# Meeting a Histidine Pair: Swaps in a Minibinder

Two neighbouring histidines, side by side on one helix, are the most distinctive feature of this site. They belong to a DUF305 domain-containing protein from Halomonas, the target here. Structures and outcomes alike are computed, not measured.

Target sequence: MHRHGDQPESEASGHMHDASQHHADIDHDDADHGHDHGESVEDEHADDPAVQAYLEANERMHAGMTQGFTGNPDVDFARGMIPHHRGAIDMAEVLLEHGEDEELKALAREIIDAQEEEIAFLKQWLERHGH

Starting minibinder: SFAEALREYLRAANRGRGTDEVKRVIEAAIREAPPDLQERGRREWRAFRESGEADNPLALAKFGMEFFTLLLLEMLRRRRERS

The two are predicted to dock like this:
Amino acid sequence: MHRHGDQPESEASGHMHDASQHHADIDHDDADHGHDHGESVEDEHADDPAVQAYLEANERMHAGMTQGFTGNPDVDFARGMIPHHRGAIDMAEVLLEHGEDEELKALAREIIDAQEEEIAFLKQWLERHGH
Amino acid sequence: SFAEALREYLRAANRGRGTDEVKRVIEAAIREAPPDLQERGRREWRAFRESGEADNPLALAKFGMEFFTLLLLEMLRRRRERS
Repeated sequence: MHRHGDQPESEASGHMHDASQHHADIDHDDADHGHDHGESVEDEHADDPAVQAYLEANERMHAGMTQGFTGNPDVDFARGMIPHHRGAIDMAEVLLEHGEDEELKALAREIIDAQEEEIAFLKQWLERHGH
Repeated sequence: SFAEALREYLRAANRGRGTDEVKRVIEAAIREAPPDLQERGRREWRAFRESGEADNPLALAKFGMEFFTLLLLEMLRRRRERS
């Protein structure tokens, strides 16, 4: 059974919009999000410095990834993925400063190194292609 | 595990151009999420796919990073509460 929702379209690539989906699951949580009520994870910890740092990193990532697009899918991917990878680095740095789990901290160190290499590659690729 | 899922997500989102692998990793992360984030993740993922944006690699990467951020926050909270 397919339903057509309709389409608002994506405008900049950051928009989420989908034409159709299963209507049987309209609202499993019924709650209008109000049911993340222990509040949402973000809200429950609004005064926690680590939570604030994660939210700020996410906001920077969102802003960077919604820049104007050129219409060239390779260039647009490379330009948008740099801030995505910086967001991952920012999250990993919050983990190192505020986290207590050693497995996650080890992952954070791995993420930083890998994403720095990816960012360098993307920047070099863009320069080689006139961007 | 969460660490494996995040590692796979970042690898799939890096230089890859296909969205199918990133979608599979996000869906697995939702499935493995704590219950309250699992329900939120399913709801948000459904809306995101219904918007048509899941085939846009940048939009998909943004969605994935936002969800993995929520997972990290919740895992840190749970570990601190248990210790």

The histidines are the target's H84 and H85. Near them lie nonpolar target residues such as M61, M81, A88 and M91, and the site also holds acidic ones, including E42, D48, D101, E110 and E118. The binder meets this surface mainly with helix 1 and helix 4. Its Y9 hydrogen-bonds to H84, and its N14 to H85. This design is the first incumbent; any mutant predicted to bind better takes its place.

## R15H + A61F

What if binder A61, on helix 4 against target M81 and H84, becomes phenylalanine, while R15 on helix 1, with no steady target contact, becomes histidine?

Prediction: this mutant is a much poorer predicted binder, and the incumbent stays. F61 touches target F77 and M81 but loses H84, while H15 still finds no steady contact. Phenylalanine may be too large here, though the paired swap leaves that unproven.

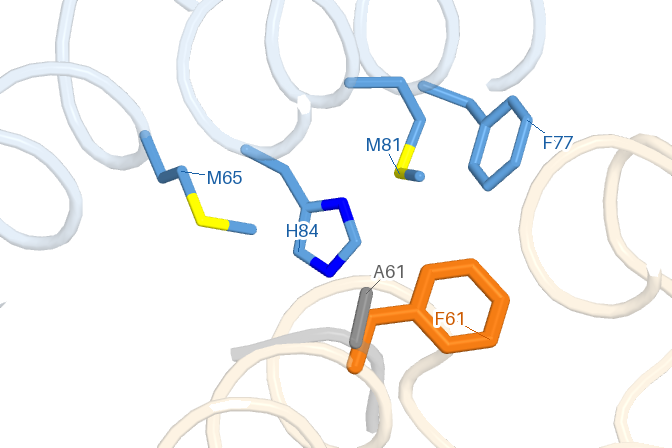
Close-up of A61F, with the old side chain in gray, the new one in orange and target residues M65, F77, M81 and H84 in blue. Dashes in these pictures mark polar contacts in a single prediction; the text goes by what most predictions agree on, which may be fewer bonds.

## N14D

Binder N14, on helix 1, hydrogen-bonds to target H85 and rests against target E118. Does it matter if it becomes aspartate?

Prediction: hardly; the mutant is about as good a predicted binder, and the incumbent is kept. D14 retains both contacts, although its negative charge now sits close to that of E118. The surviving hydrogen bond probably offsets some repulsion.

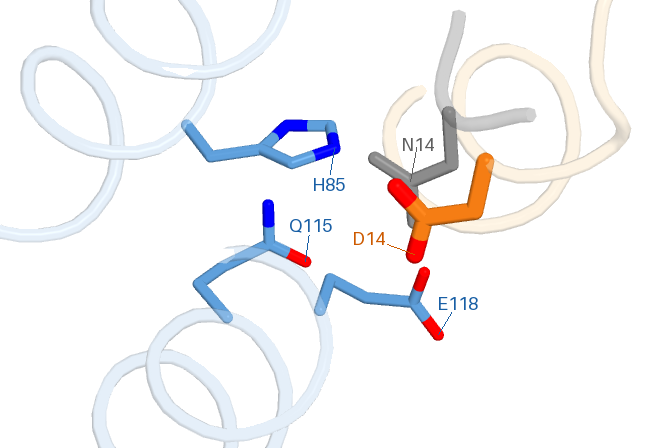
Close-up of N14D with target residues H85, Q115 and E118.

## E53L + K62L

Binder K62, on helix 4, lies against target H62 and M65; E53, in a loop, has no steady target contact. What follows if both become leucine?

Prediction: the mutant is about as good a predicted binder as the incumbent, which remains. L62 keeps the same two neighbours, and L53 gains none. Leucine's nonpolar side chain can plausibly replace the lysine's contacts without its charge.

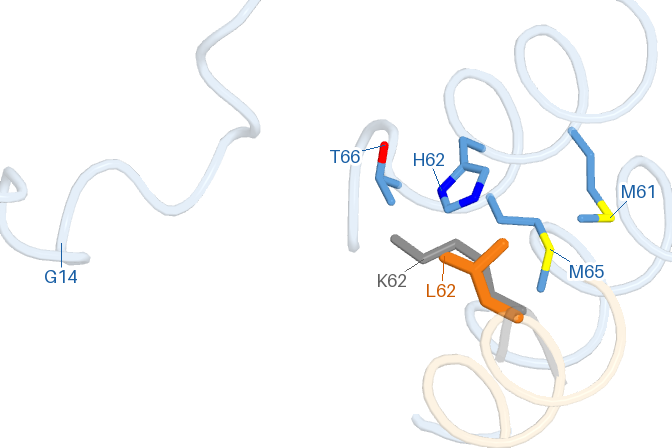
Close-up of K62L with target residues G14, M61, H62, M65 and T66.

## E39R + M65L

Binder M65, on helix 4, packs against target M61, H84 and A88. E39, on helix 3, has no steady contact. How does the design fare with leucine at 65 and arginine at 39?

Prediction: this mutant is a better predicted binder and becomes the incumbent, carrying both swaps. L65 keeps its old neighbours and adds target G87 and M91, while R39 only grazes target D32. Leucine seems to suit this largely nonpolar patch, and a positive charge may suit the acidic stretch near D32, but their shares cannot be separated.

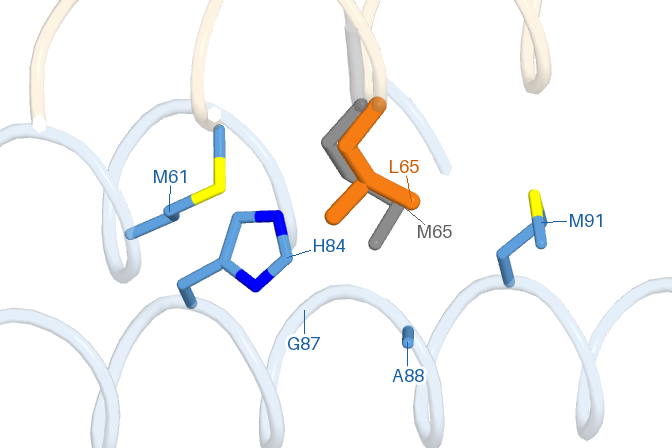
Close-up of M65L with target residues M61, H84, G87, A88 and M91.

## K62Y

In the new incumbent, binder K62 hydrogen-bonds to target H62 and also touches M65. Can tyrosine do the job?

Prediction: about equally well; the mutant is neither a better nor a poorer predicted binder, so the incumbent holds. Y62 gives up H62 for target M61, G80 and H84, keeps M65, and hydrogen-bonds to the backbone of G80. Elsewhere, binder L58 loses target F77. Gains and losses appear to balance.

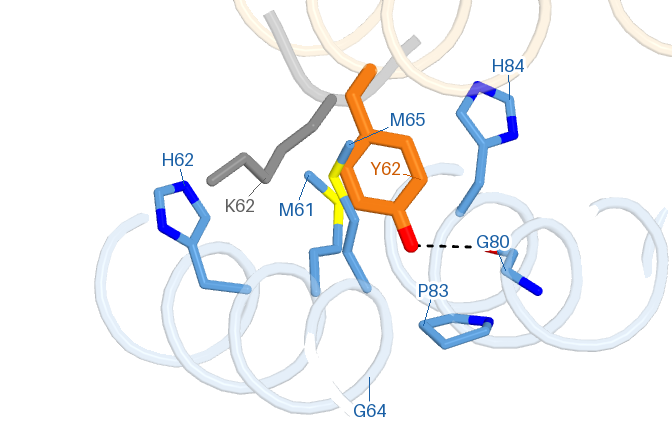
Close-up of K62Y with target residues M61, H62, G64, M65, G80, P83 and H84.

## R46K + L58Q

Binder L58, on helix 4, nestles among target M65, F77, G80 and M81. R46, on helix 3, has no steady contact. What if they become glutamine and lysine?

Prediction: the mutant is a much poorer predicted binder, leaving the incumbent in place. Q58 hydrogen-bonds to the backbone of target D76 but keeps only F77 of its former neighbours; K46 still touches nothing steadily. A polar side chain is probably a poor match for this nonpolar pocket.

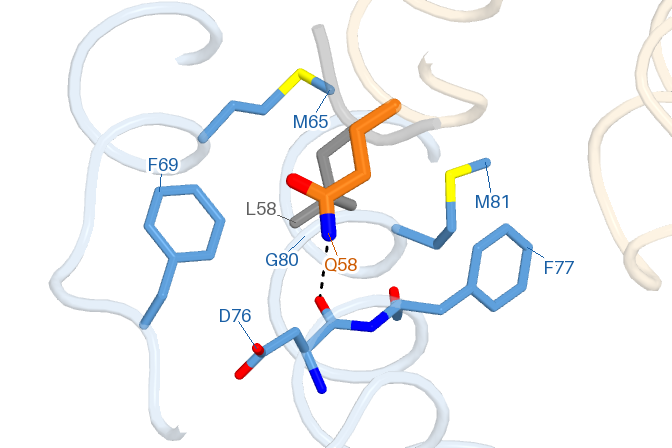
Close-up of L58Q with target residues M65, F69, D76, F77, G80 and M81.

## E74F

Binder E74, on helix 4, just grazes target V41. Would phenylalanine make more of the spot?

Prediction: no real change; the mutant is about as good a predicted binder, and the incumbent continues. F74 has no steady contact at all. Binder R39 and R43 gain salt bridges to target D36 and E39, while binder M75 loses target L104. These shifts bring no net gain in the prediction.

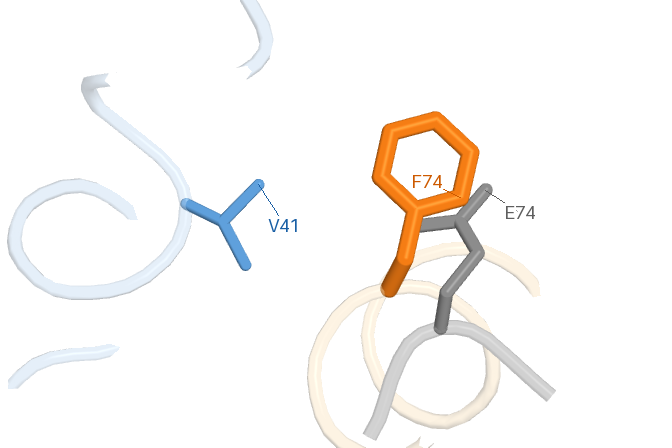
Close-up of E74F with target residue V41.

## L6I + R80L

Binder L6, on helix 1, packs against target M91 and I111, while R80, on helix 4, forms a salt bridge with target D48. What if they become isoleucine and leucine?

Prediction: the mutant is a much poorer predicted binder, and the incumbent survives. Its modelled placement is too uncertain for new contacts to be read. Leucine has no charge to pair with D48, a likely cost, but the effect of L6I is not isolated.

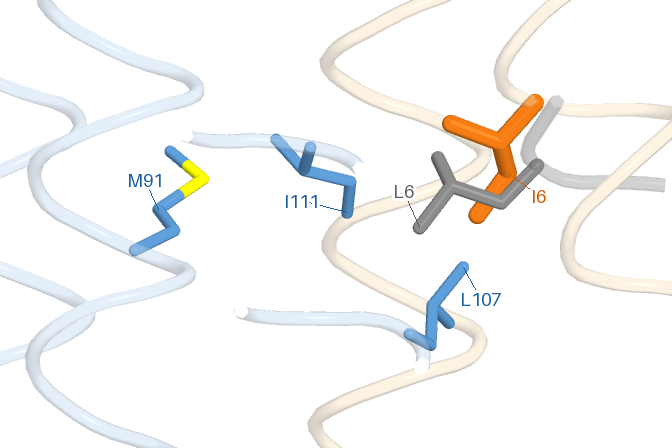
Close-up of L6I with target residues M91, L107 and I111.

## L73P

Binder L73 sits on helix 4 against target V41, V51 and Y54. Can proline stand in?

Prediction: it is a poorer predicted binder, so the incumbent stays. P73 keeps V51 and Y54 but loses V41, and binder E66 loses its hydrogen bond to target H62. Proline is smaller than leucine and generally fits badly within a helix, which may explain the loss.

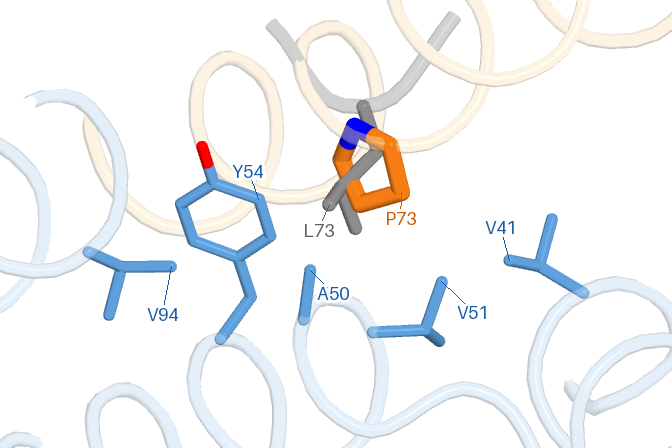
Close-up of L73P with target residues V41, A50, V51, Y54 and V94.

## N14R + M75Y

Binder N14 now rests on target E118, and M75, on helix 4, on target L104. Do arginine and tyrosine improve on them?

Prediction: together they make a poorer predicted binder, and neither is carried forward. R14 adds a salt bridge to E118, as opposite charges allow, and Y75 still touches L104. The contacts therefore do not explain the decline.

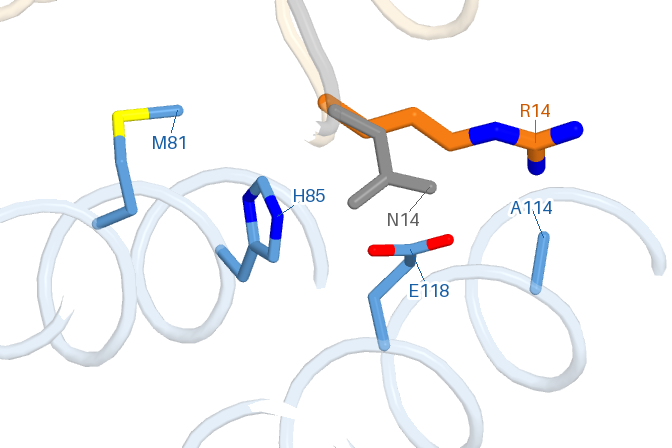
Close-up of N14R with target residues M81, H85, A114 and E118.

## L6V

Binder L6 packs on target M91 and I111. What does valine, one carbon shorter, do alone?

Prediction: the mutant is a poorer predicted binder than the incumbent, which is retained. V6 touches target L107 instead of M91 and I111, and binder E66 loses its hydrogen bond to target H62. The smaller side chain probably fills this nonpolar spot less well.

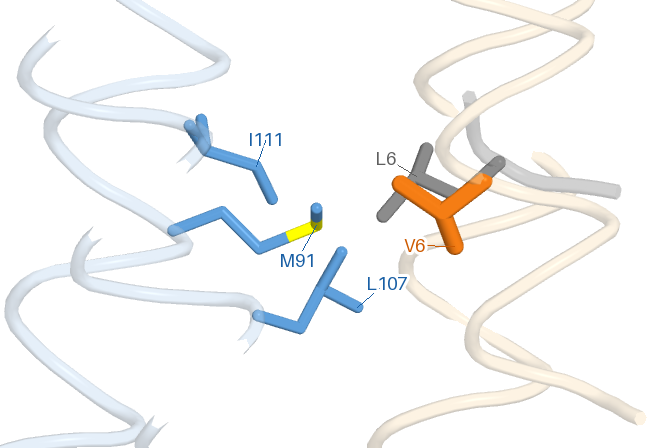
Close-up of L6V with target residues M91, L107 and I111.

## R17E + K62F

Binder K62 still bonds to target H62 and touches M65; R17, in a loop, has no steady contact. What if they become phenylalanine and glutamate?

Prediction: the pair gives a poorer predicted binder, and the incumbent remains. F62 touches target M61, M65, P83 and H84 but loses H62; E17 gains nothing steady. Since L62 and Y62 held level, losing the lysine is not explanation enough. Reversing the charge at 17 may hurt near an acidic target, but this is untested alone.

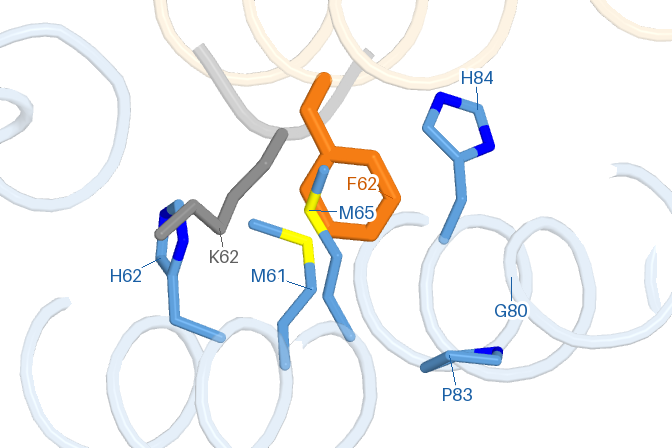
Close-up of K62F with target residues M61, H62, M65, G80, P83 and H84.

## R15I + L72Y

Binder L72, on helix 4, packs against target M91 and L95, and R15 lightly brushes target E118. How do tyrosine and isoleucine compare?

Prediction: this is a much poorer predicted binder, and the incumbent is unchanged. Y72 trades M91 for target Y54 while keeping L95; I15 still only brushes E118. Tyrosine's bulk and polar hydroxyl may suit the spot less than leucine, but R15I could contribute.

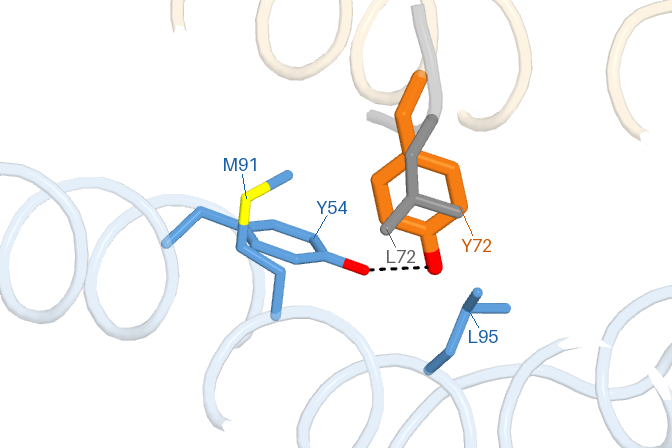
Close-up of L72Y with target residues Y54, M91 and L95.

## L65T + E66R

Binder L65 packs against target M61, H84, G87, A88 and M91. Its neighbour E66 touches M61 and hydrogen-bonds to target H62. What if they become threonine and arginine?

Prediction: the mutant is a much poorer predicted binder, so the incumbent keeps its place. No trustworthy arrangement emerges from which to read contacts. Threonine is smaller and more polar than leucine, a likely handicap here, though the charge reversal at 66 may matter too.

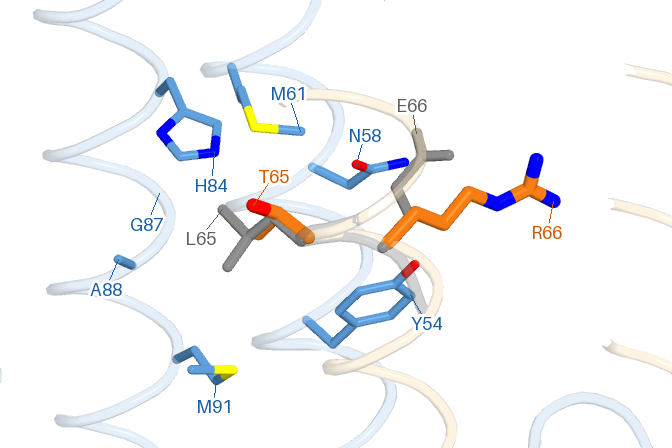
Close-up of L65T and E66R, laid onto the earlier design's pose, with target residues Y54, N58, M61, H84, G87, A88 and M91.

## Y9F + A61V

Binder Y9 packs on target H84 and hydrogen-bonds to it. A61 touches M81 and H84, and its backbone also hydrogen-bonds to H84. What do phenylalanine and valine change?

Prediction: the result is a much poorer predicted binder, and the incumbent stands. F9 merely skims H84, and V61 keeps its packing but not the backbone hydrogen bond. Phenylalanine lacks tyrosine's hydroxyl, so losing polar contact with H84 is a likely cause, shared to an unknown degree with A61V.

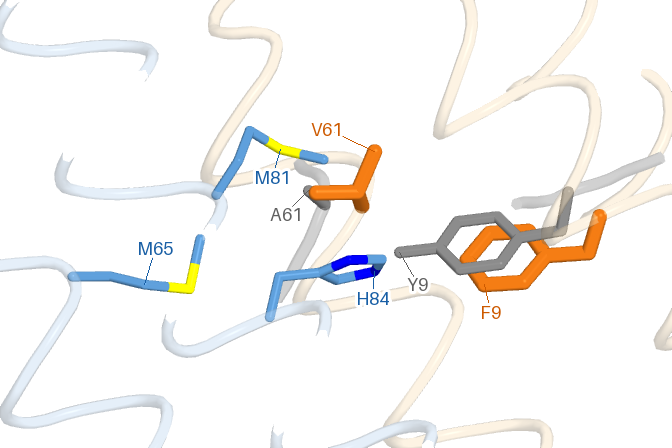
Close-up of A61V and Y9F with target residues M65, M81 and H84.

## F2M + R15E

Binder F2, on helix 1, lightly touches target L104 and L107, and R15 brushes E118. What if they become methionine and glutamate?

Prediction: the mutant is a much poorer predicted binder; the incumbent is not displaced. Neither new residue has a steady contact. E15 shares E118's negative charge, which may be unfavorable, but the light contacts lost hardly account for so large a drop.

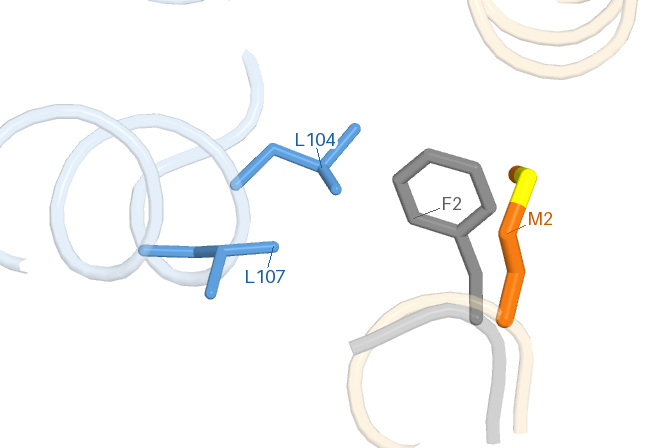
Close-up of F2M with target residues L104 and L107.

## D36P

Binder D36, on helix 3, has no steady target contact. Does proline there alter anything?

Prediction: yes; the mutant is a better predicted binder and becomes the incumbent. P36 grazes target G38 and E39. Nearby, binder R39 forms a salt bridge with target D36, and R40 hydrogen-bonds to the backbone of target E39, though binder E66 loses H62. Removing a negative charge beside this acidic stretch probably helps.

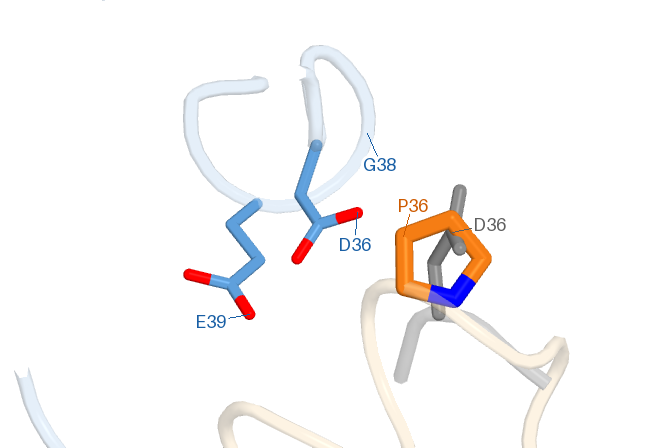
Close-up of D36P in the binder with target residues D36, G38 and E39.

## E66K

Binder E66 now only brushes target N58 and M61. Is lysine an improvement?

Prediction: it is a poorer predicted binder, and the incumbent carries on. K66 has no steady contact, although binder K62 gains M61. Binder R39 and R40 lose their contacts with target D36 and E39. Why a swap at 66 should disturb them is unclear.

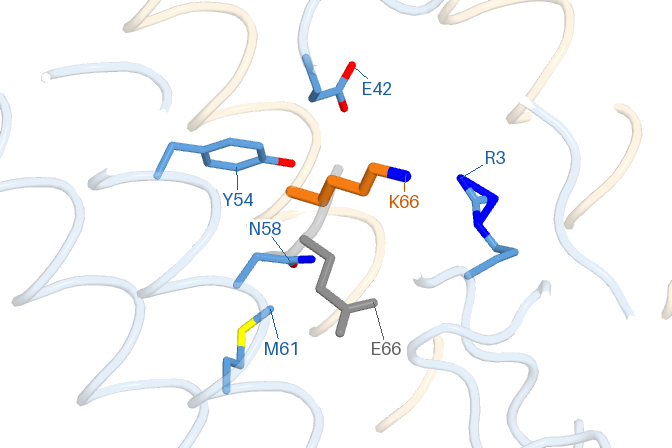
Close-up of E66K with target residues R3, E42, Y54, N58 and M61.

## T69M + R79K

Binder T69, on helix 4, touches target Y54. R79, farther along, packs on D101 and L104 and forms a salt bridge with D101. What do methionine and lysine offer?

Prediction: the mutant is a better predicted binder and becomes the incumbent with both swaps. M69 keeps Y54 and adds target N58, G87 and M91; K79 keeps the D101 salt bridge but loses L104. Methionine's longer, nonpolar side chain likely helps, though the credit stays shared.

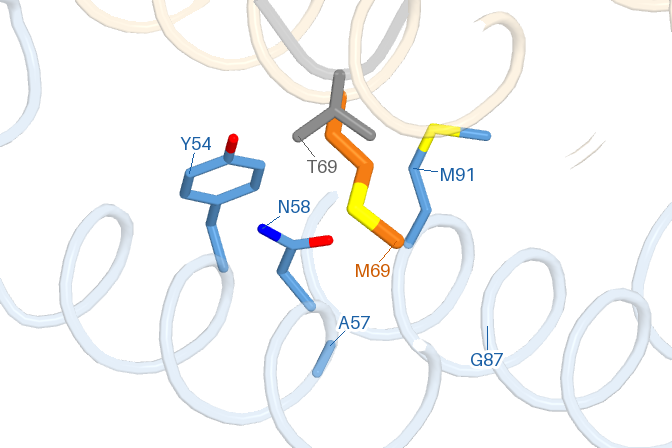
Close-up of T69M with target residues Y54, A57, N58, G87 and M91.

## The final incumbent

The last incumbent is the overall best, a much better predicted binder than the starting design. It carries D36P, E39R, M65L, T69M and R79K. Whether it binds in reality is unknown.

Final design: SFAEALREYLRAANRGRGTDEVKRVIEAAIREAPPPLQRRGRREWRAFRESGEADNPLALAKFGLEFFMLLLLEMLRRKRERS

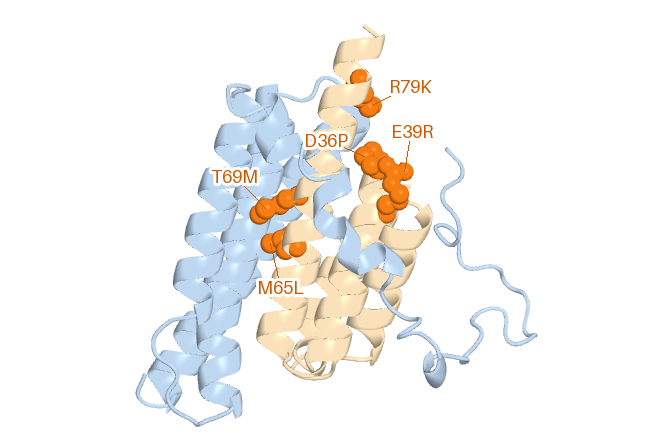
The whole final complex, with the target in pale blue, the binder in pale orange and the side chains that differ from the start as orange spheres.

## What does this target want from a binder?

The predictions favor a nonpolar face on helix 4: L58, L65, M69, L72 and L73 set against target residues such as F77, M81, M91 and Y54. On helix 1, L6 is preferred over valine. Polar replacements at 58 and 65 fare badly, though each came with another swap.

Around H84, the predictions favor keeping small A61 and hydroxyl-bearing Y9 together. Larger residues at 61 fare badly in both pairings, but neither isolates the position. N14 tolerates aspartate, and position 62 tolerates tyrosine; leucine there also holds level alongside E53L.

For the acidic residues, positive side chains are the natural partners: in the final model R7 pairs with E110, R17 with D74, R40 with E42, K79 with D101 and R80 with D48. Removing the binder's own negative charge at 36 is favored, yet more positive charge is no general cure: E66K is poorer. R15 deserves caution, since every mutant changing it fares much worse, always with a second swap.